Designing a minibinder against L-asparaginase 1

The target is bacterial L-asparaginase 1: MAKPTPDPFRVALISTGGTIEKTYDELHGVLTNEVSVLDVMLARLELSVQIERVTLMNKDSLEMTEEDHKLIAETALHKAREFDGVIIVHGTDRLAVTGEVIYAMDPKPRVPVILTGAMRPYELRTSDAMQNLVEALLAVQLARRGVFVAMHNRLLAFPGVRKDVEKGMFVKE

The starting binder is: MSRPQKRRNWVKDKIVKKLSPYKKLDPKYFKKAVKYLNVLMDDDSDEPDDGGVNFTHLALLIFG

Here is the predicted structure of the unmutated complex.
């Protein structure tokens, strides 16, 4: 008799743009641009979770409107009703704005909602993109219900998260 | 208890088990790490800061 398999841990991964997703040659290499940098990073990971990609937008977060933040928040909270966790890949400049909008709409979602991004693009040797993606994947499995940013060895709960531009990291206060 | 909270408790127990050598080797760190895990993984927690505990270090214990 075969052993029953456990139900997979299902994660909705919502992409909104930012440094973690940038491809420098999107217009020149149409066939090569069909594979996002995020897909490349996910393919390099041995994952125990089932990921559903949700390509929502691809914007520099400085260009996001109030309606963009609201759309991201609404999408994340909708997915939180049917998935075991939600990850949002987001530009870092206004990541905290999106996080505060999500928190204001639902301070305790059914499952963890984790925001992440990168300060430096994946193509750079010094990039933080893979680290932050891995940290978000760990956080979504570990964290209690709430809205968090996972980045740079830290998992910070909203509300009261801000980007410290001088340090290039998120902080509480 | 909800099913997601039961899953988190199971994971927390695994991490604490892997931390058990620290009970003797560095009991101050062990207490801080367990406290942080409780805050991080309990739906009823009002979040404090991480108390100087490295999240990535704790998460990697699951895979080691």
């Amino acid at each position: 008799m075969a052993k029953p398999t456990p139900d997979p841990f299902r994660v909705a991964l919502i992409s909104t743009g930012g440094t973690i997703e940038k491809t420098y040659d999107e217009l020149h290499g149409v066939l090569t641009n069909e594979v996002s940098v995020l897909d490349v990073m996910l393919a390099r990971l041995e994952l125990s979770v089932q990921i559903e990609r949700v390509t929502l937008m691809n914007k520099d977060s400085l260009e996001m409107t109030e309606e963009d933040h609201k759309l991201i928040a609404e999408t994340a909270l909708h997915k939180a009703r049917e998935f075991d966790g939600v990850i949002i890949v987001h530009g870092t400049d206004r990541l905290a704005v999106t996080g505060e909008v999500i928190y204001a709409m639902d301070p305790k979602p059914r499952v963890p909602v984790i925001l992440t991004g990168a300060m430096r693009p994946y193509e750079l040797r010094t990039s933080d993109a893979m680290q932050n993606l891995v940290e978000a994947l760990l956080a979504v499995q570990l964290a209690r219900r709430g809205v968090f940013v996972a980045m740079h060895n830290r998992l910070l709960a909203f509300p009261g998260v801000r980007k410290d531009v001088e340090k290039g990291m998120f902080v509480k206060e | 208890m909800s099913r997601p909270q039961k899953r988190r408790n199971w994971v927390k127990d695994k991490i604490v088990k892997k931390l058990s050598p620290y009970k003797k080797l560095d009991p101050k760190y062990f207490k801080k790490a367990v406290k942080y895990l409780n805050v991080l993984m309990d739906d009823d927690s009002d979040e404090p800061d991480d108390g100087g505990v490295n999240f990535t270090h704790l998460a990697l214990l699951i895979f080691g």

All structures and binding outcomes here are computer predictions, not measurements.

What does D42H do in the binder's loop? Predicted binding is about the same, so the starting design remains the baseline. Aspartate and histidine alike only graze target R144. The binder shifts, gaining contacts through its first helix and losing some through its second, which may cancel out.

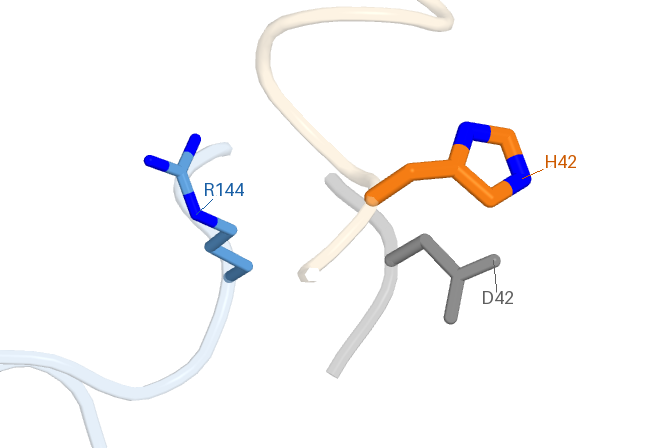
D42H beside target R144, with the old side chain in gray, the new one in orange and the target in blue. These views use one predicted model apiece and draw its polar contacts as dashes; the text follows the consensus of the predictions, so the two can differ.

How does T56Y fare in the third helix? It leaves predicted binding essentially unchanged and is not kept. Threonine hydrogen-bonds to target E135 and N153, whereas tyrosine merely brushes N153. The binder moves, and new contacts, including a salt bridge from its R3 to target D84, may compensate.

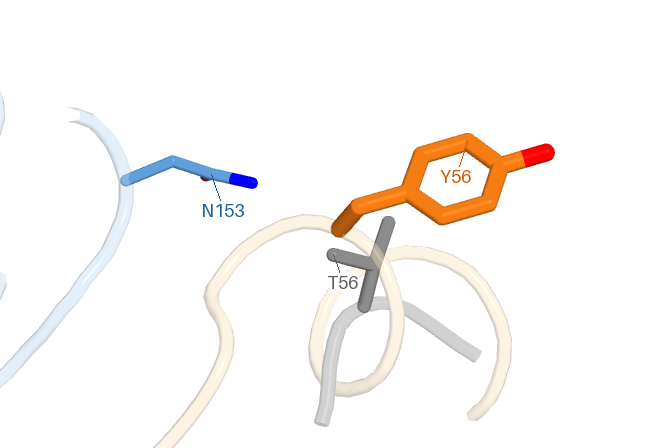
T56Y near target N153, with the old binder laid onto the new pose.

What happens with D43L in the loop? Predicted binding is weaker, and the baseline stands. Binder D43 hydrogen-bonds through its backbone to target K108, lies against target R145 and bonds to that residue's backbone. The variant cannot be placed reliably on the target, perhaps because oily leucine suits this polar, positively charged patch poorly.

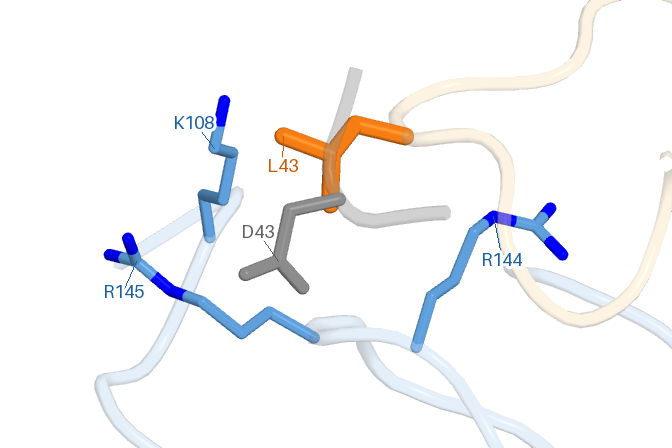
D43L with target K108, R144 and R145.

What about R7L+L40R, in the first and second helices? This variant is predicted to bind more weakly and is dropped. Binder R7 only skims target F9, but binder L40 nestles against target A143 and L155 and shares a backbone hydrogen bond with R144. The variant has no dependable placement. A charge among nonpolar neighbors is a plausible cause, though neither substitution is tested alone.

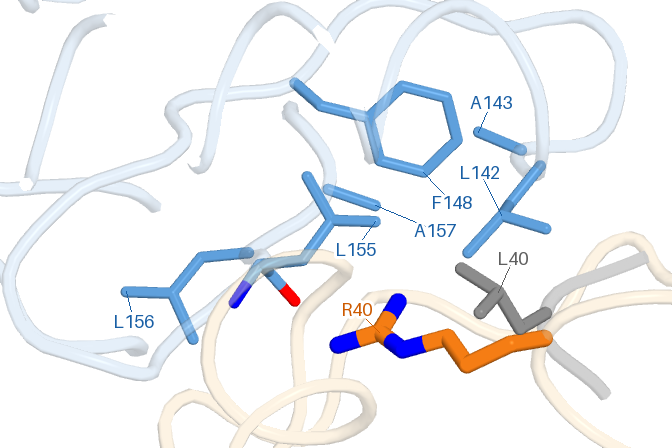
L40R laid onto the earlier pose, near target L142, A143, F148 and L155.

How does M41V+D49V, in the second helix and the loop, compare? Predicted binding is much stronger, and this variant becomes the baseline. Binder V41 rests on target L142, as the methionine does. Binder D49 has no lasting contact, while V49 meets target R144, F148 and L155, and the first helix gains contacts too. Trading a charge for a nonpolar group beside that patch probably helps, but the two substitutions' effects cannot be separated.

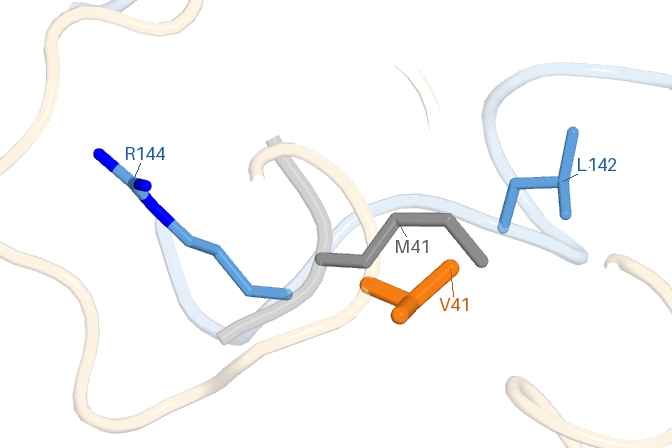
M41V with target L142 and R144.

What follows from D43S+E47D in the loop? Predicted binding weakens, so neither is carried forward. Binder residue 43 retains its contacts with target K108 and R145, and residue 47 its backbone hydrogen bond to target R144. Binder V49 loses target L155, but the contacts do not clearly explain the result.

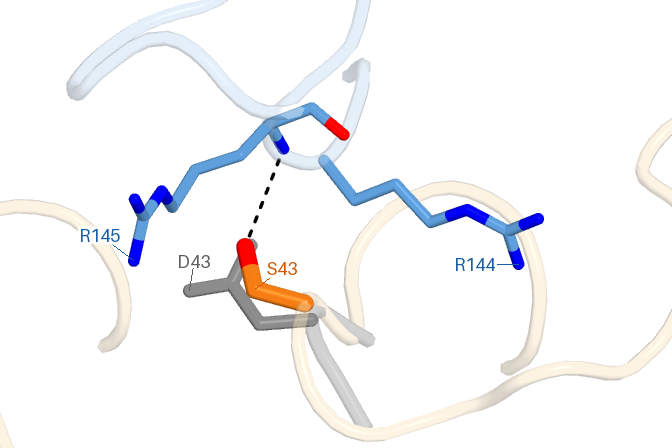
D43S next to target R144 and R145.

How does the second helix respond to V39R+V41Y? Predicted binding is far weaker, and the baseline holds. Binder residue 39 loses its backbone hydrogen bond to target R144. Where V41 sits firmly on target L142, tyrosine only grazes L142, A143 and R144, and binder R8 and L40 lose contacts as well. The larger side chains may not fit this close approach.

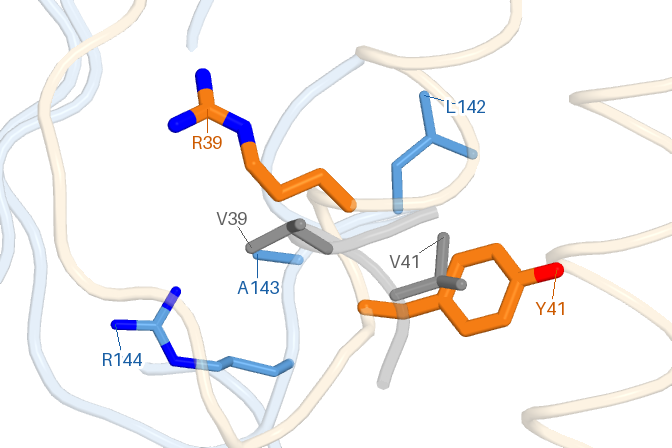
V39R+V41Y alongside target L142, A143 and R144.

What do two loop aromatics, D42Y+E47W, bring? They give weaker predicted binding and are set aside. Binder Y42 finds no stable partner, and W47 exchanges a backbone hydrogen bond to target R144 for contact with L155. Binder V39, L40 and V49 each lose a contact, suggesting that the added bulk disturbs the surrounding fit.

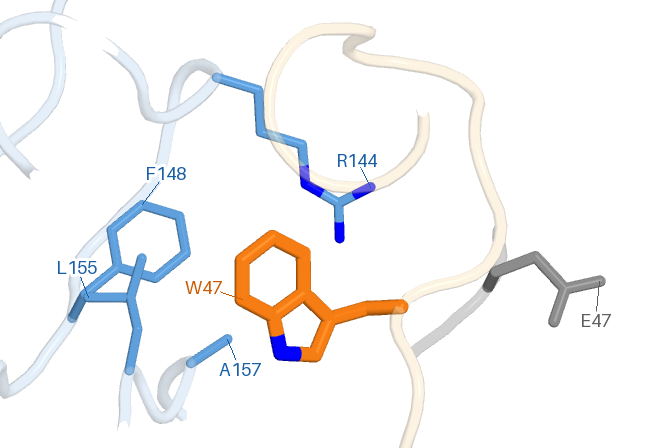
E47W among target R144, F148, L155 and A157.

Where does R8L+L37Y, in the first two helices, lead? Binding is predicted to be much weaker, so the baseline stays. Binder R8 lies along target L142, A143 and R144, and binder L37 lightly meets L142. Neither replacement holds a contact, and the binder shifts. Losing arginine's long reach may matter, although the tyrosine could also contribute.

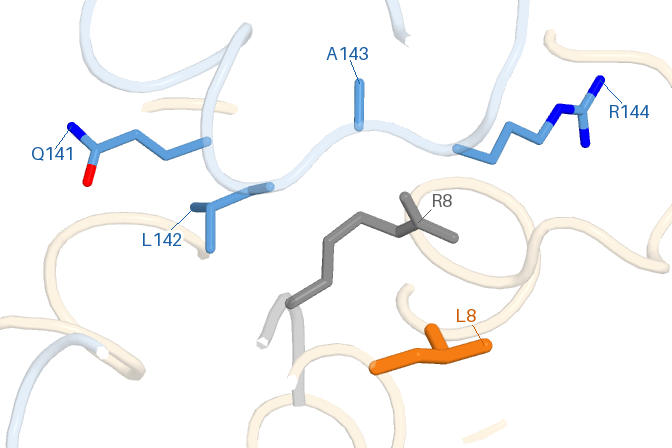
R8L with target Q141, L142, A143 and R144.

What does V53T change in the loop? Predicted binding hardly moves, and valine stays. Both similarly shaped side chains only brush target N153, so the added hydroxyl appears to have little to engage.

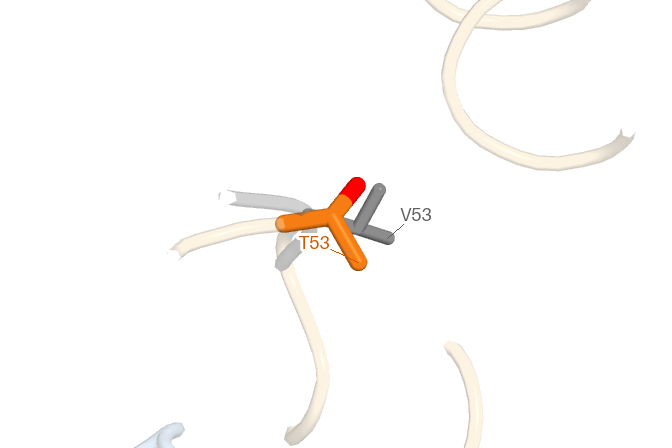
V53T, with no target residue close enough to draw.

How does T56F perform in the third helix? Predicted binding is level with the baseline, which is retained. Phenylalanine gives up threonine's side-chain hydrogen bonds to target Q131, E135 and N153, but still leans on Q131 and bonds through its backbone to N153. Together with T56Y, this suggests that the hydroxyl is dispensable.

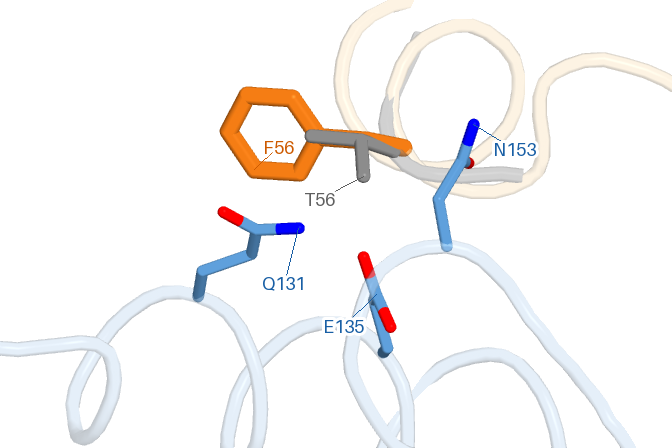
T56F beside target Q131, E135 and N153.

What is the effect of I15V+V49L, in the first helix and the loop? There is no clear change in predicted binding, and the pair is not adopted. The shorter binder V15 scarcely reaches target L142, while binder L49 keeps target R144 and F148 but loses L155. These positions seem to tolerate modest changes in nonpolar shape.

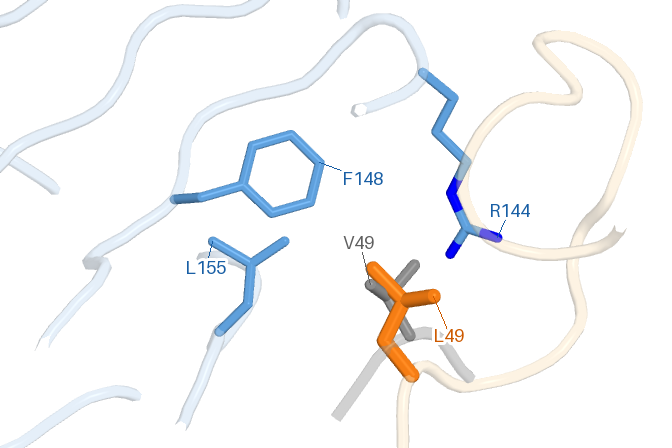
V49L with target R144, F148 and L155.

What comes of R7W+V53I, also in the first helix and the loop? Predicted binding is stronger, making this the new baseline. Binder R7 contacts target P6, D7 and F9, whereas W7 spreads across target K3, P4, F9 and Q141 and hydrogen-bonds to Q141. Binder R3 also gains a salt bridge to target D84 and hydrogen bonds to the backbone of D7 and P8. Binder residue 53 still only skims target N153, so tryptophan's broad ring is the likelier contributor, though it is not tested alone.

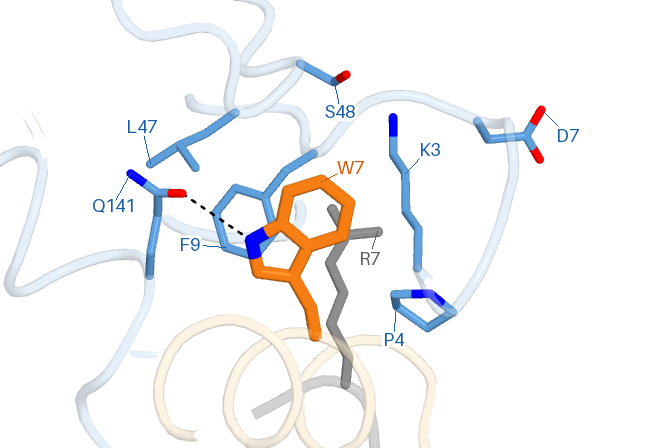
R7W amid target residues including K3, P4, F9 and Q141.

How about Y36L+L58V, in the second and third helices? The result is weaker predicted binding, and the baseline remains. Binder residue 36 loses its faint contact with target L155, and residue 58 grazes target L142 instead of L138. Binder L37, L40 and T56 lose contacts while V49 and I53 gain them, so the effect may be indirect, through how the helices fit together.

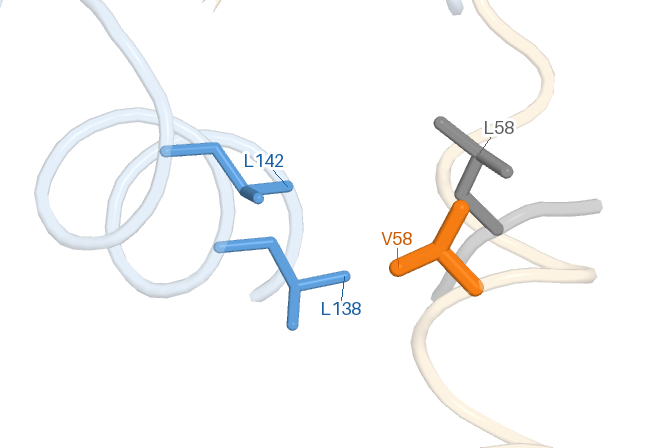
L58V near target L138 and L142.

What does R3S+W7L do to the first helix? Predicted binding becomes far weaker, and both are discarded. Serine loses the salt bridge to target D84 and the hydrogen bonds to D7 and P8. Leucine reaches target F9 and D84 but gives up K3, P4 and Q141. These smaller side chains probably cannot span the same surface, though each one's share is unknown.

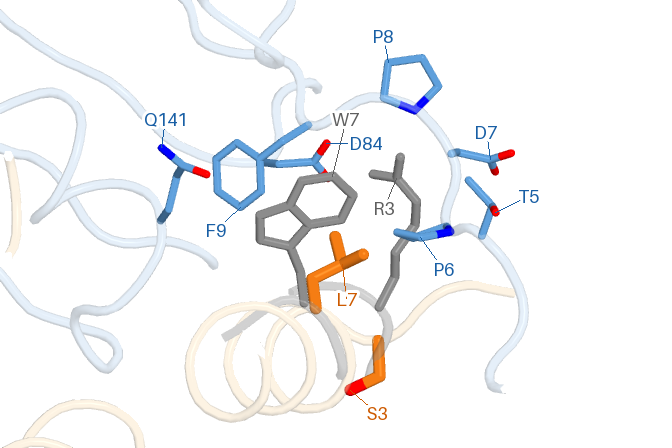
R3S+W7L with target residues including D7, P8, F9, D84 and Q141.

How does the loop take D42S+D43H? It yields weaker predicted binding, leaving the baseline in place. Binder residue 42 remains marginal beside target R144. Binder H43 still rests on target R145 but lacks aspartate's hydrogen bonds to K108 and R145. A new salt bridge from binder D46 to target K108 apparently does not offset these and other losses.

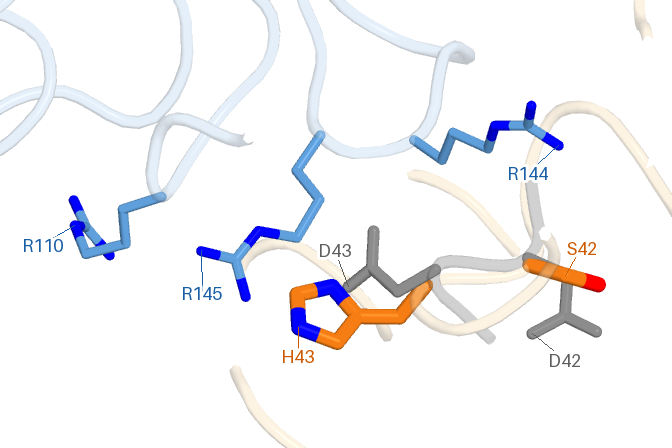
D42S+D43H near target R110, R144 and R145.

What happens with W10Y in the first helix? Predicted binding is much the same, and tryptophan stays. Tyrosine loses the hydrogen bond to the backbone of target M1 but lies against M1, K3 and P4, so either aromatic ring seems adequate.

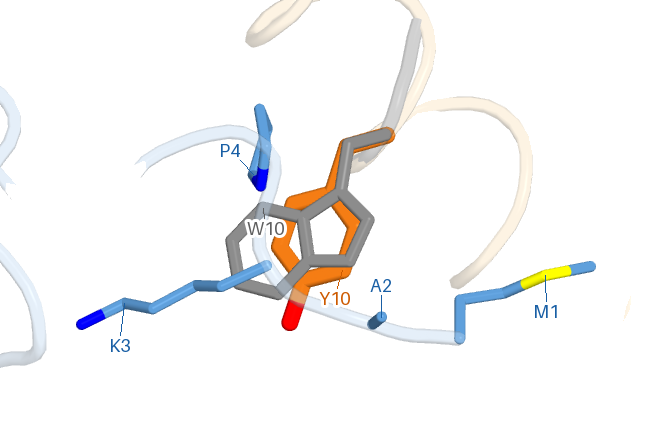
W10Y beside target M1, A2, K3 and P4.

What does I62Y do in the third helix? Predicted binding is far stronger, and the variant becomes the baseline. Isoleucine scarcely reaches target L138, while tyrosine settles against it. Binder I15 moves from target L142 to L138, and binder F55 picks up L142. The larger ring plausibly completes the cover over this nonpolar surface.

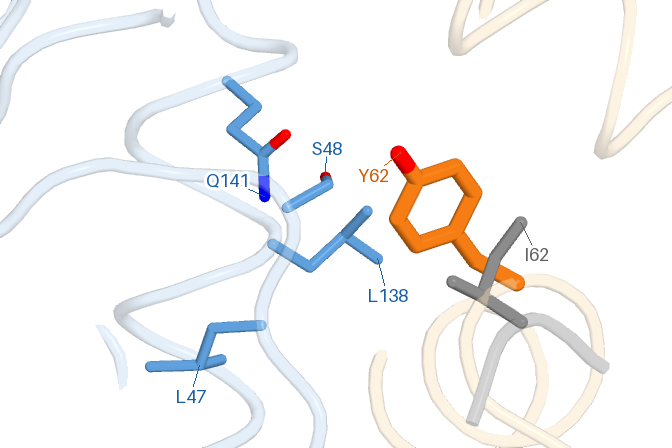
I62Y with target L47, S48, L138 and Q141.

The best design overall carries R7W+M41V+D49V+V53I+I62Y. Its interface is confidently modelled, and its predicted binding is much stronger than the starting binder's.

Its sequence is: MSRPQKWRNWVKDKIVKKLSPYKKLDPKYFKKAVKYLNVLVDDDSDEPVDGGINFTHLALLYFG

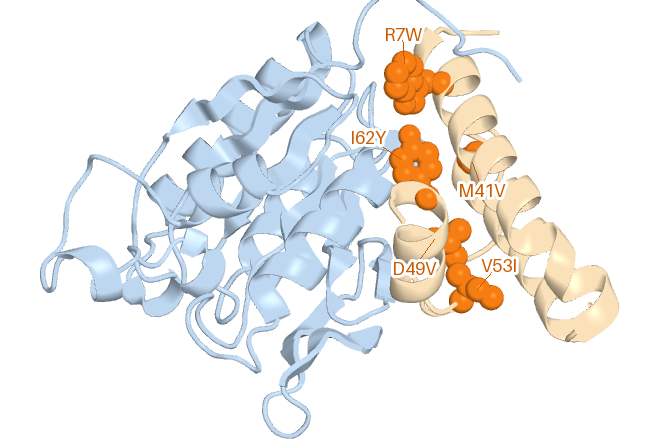
The final complex, with the target in pale blue, the binder in pale orange and side chains that differ from the start as orange spheres.

The predictions favor a binder that covers the target's nonpolar L138, L142 and L155. Binder L40 and F55 are central, supported by compact V41 and aromatic Y62, the only substitution that improves predicted binding when tested alone. Valine or leucine appears suitable at binder position 49, although it has no firm contact in the final complex. Toward the target's N-terminus, the predictions favor tryptophan at binder position 7, an aromatic at 10 and arginine at 3 to pair with target D84.

Around target R144 and R145, they favor keeping binder R8, D43 and the backbone hydrogen bonds from positions 39, 40 and 47. Binder positions 53 and 56 tolerate the changes tried. Avoid replacing D43, since every variant that does so is predicted to bind more weakly. Paired substitutions also argue, less directly, against arginine at binder position 39 or 40, bulky rings at 37, 41 or 47, and smaller side chains at 3, 7, 8, 36 or 58.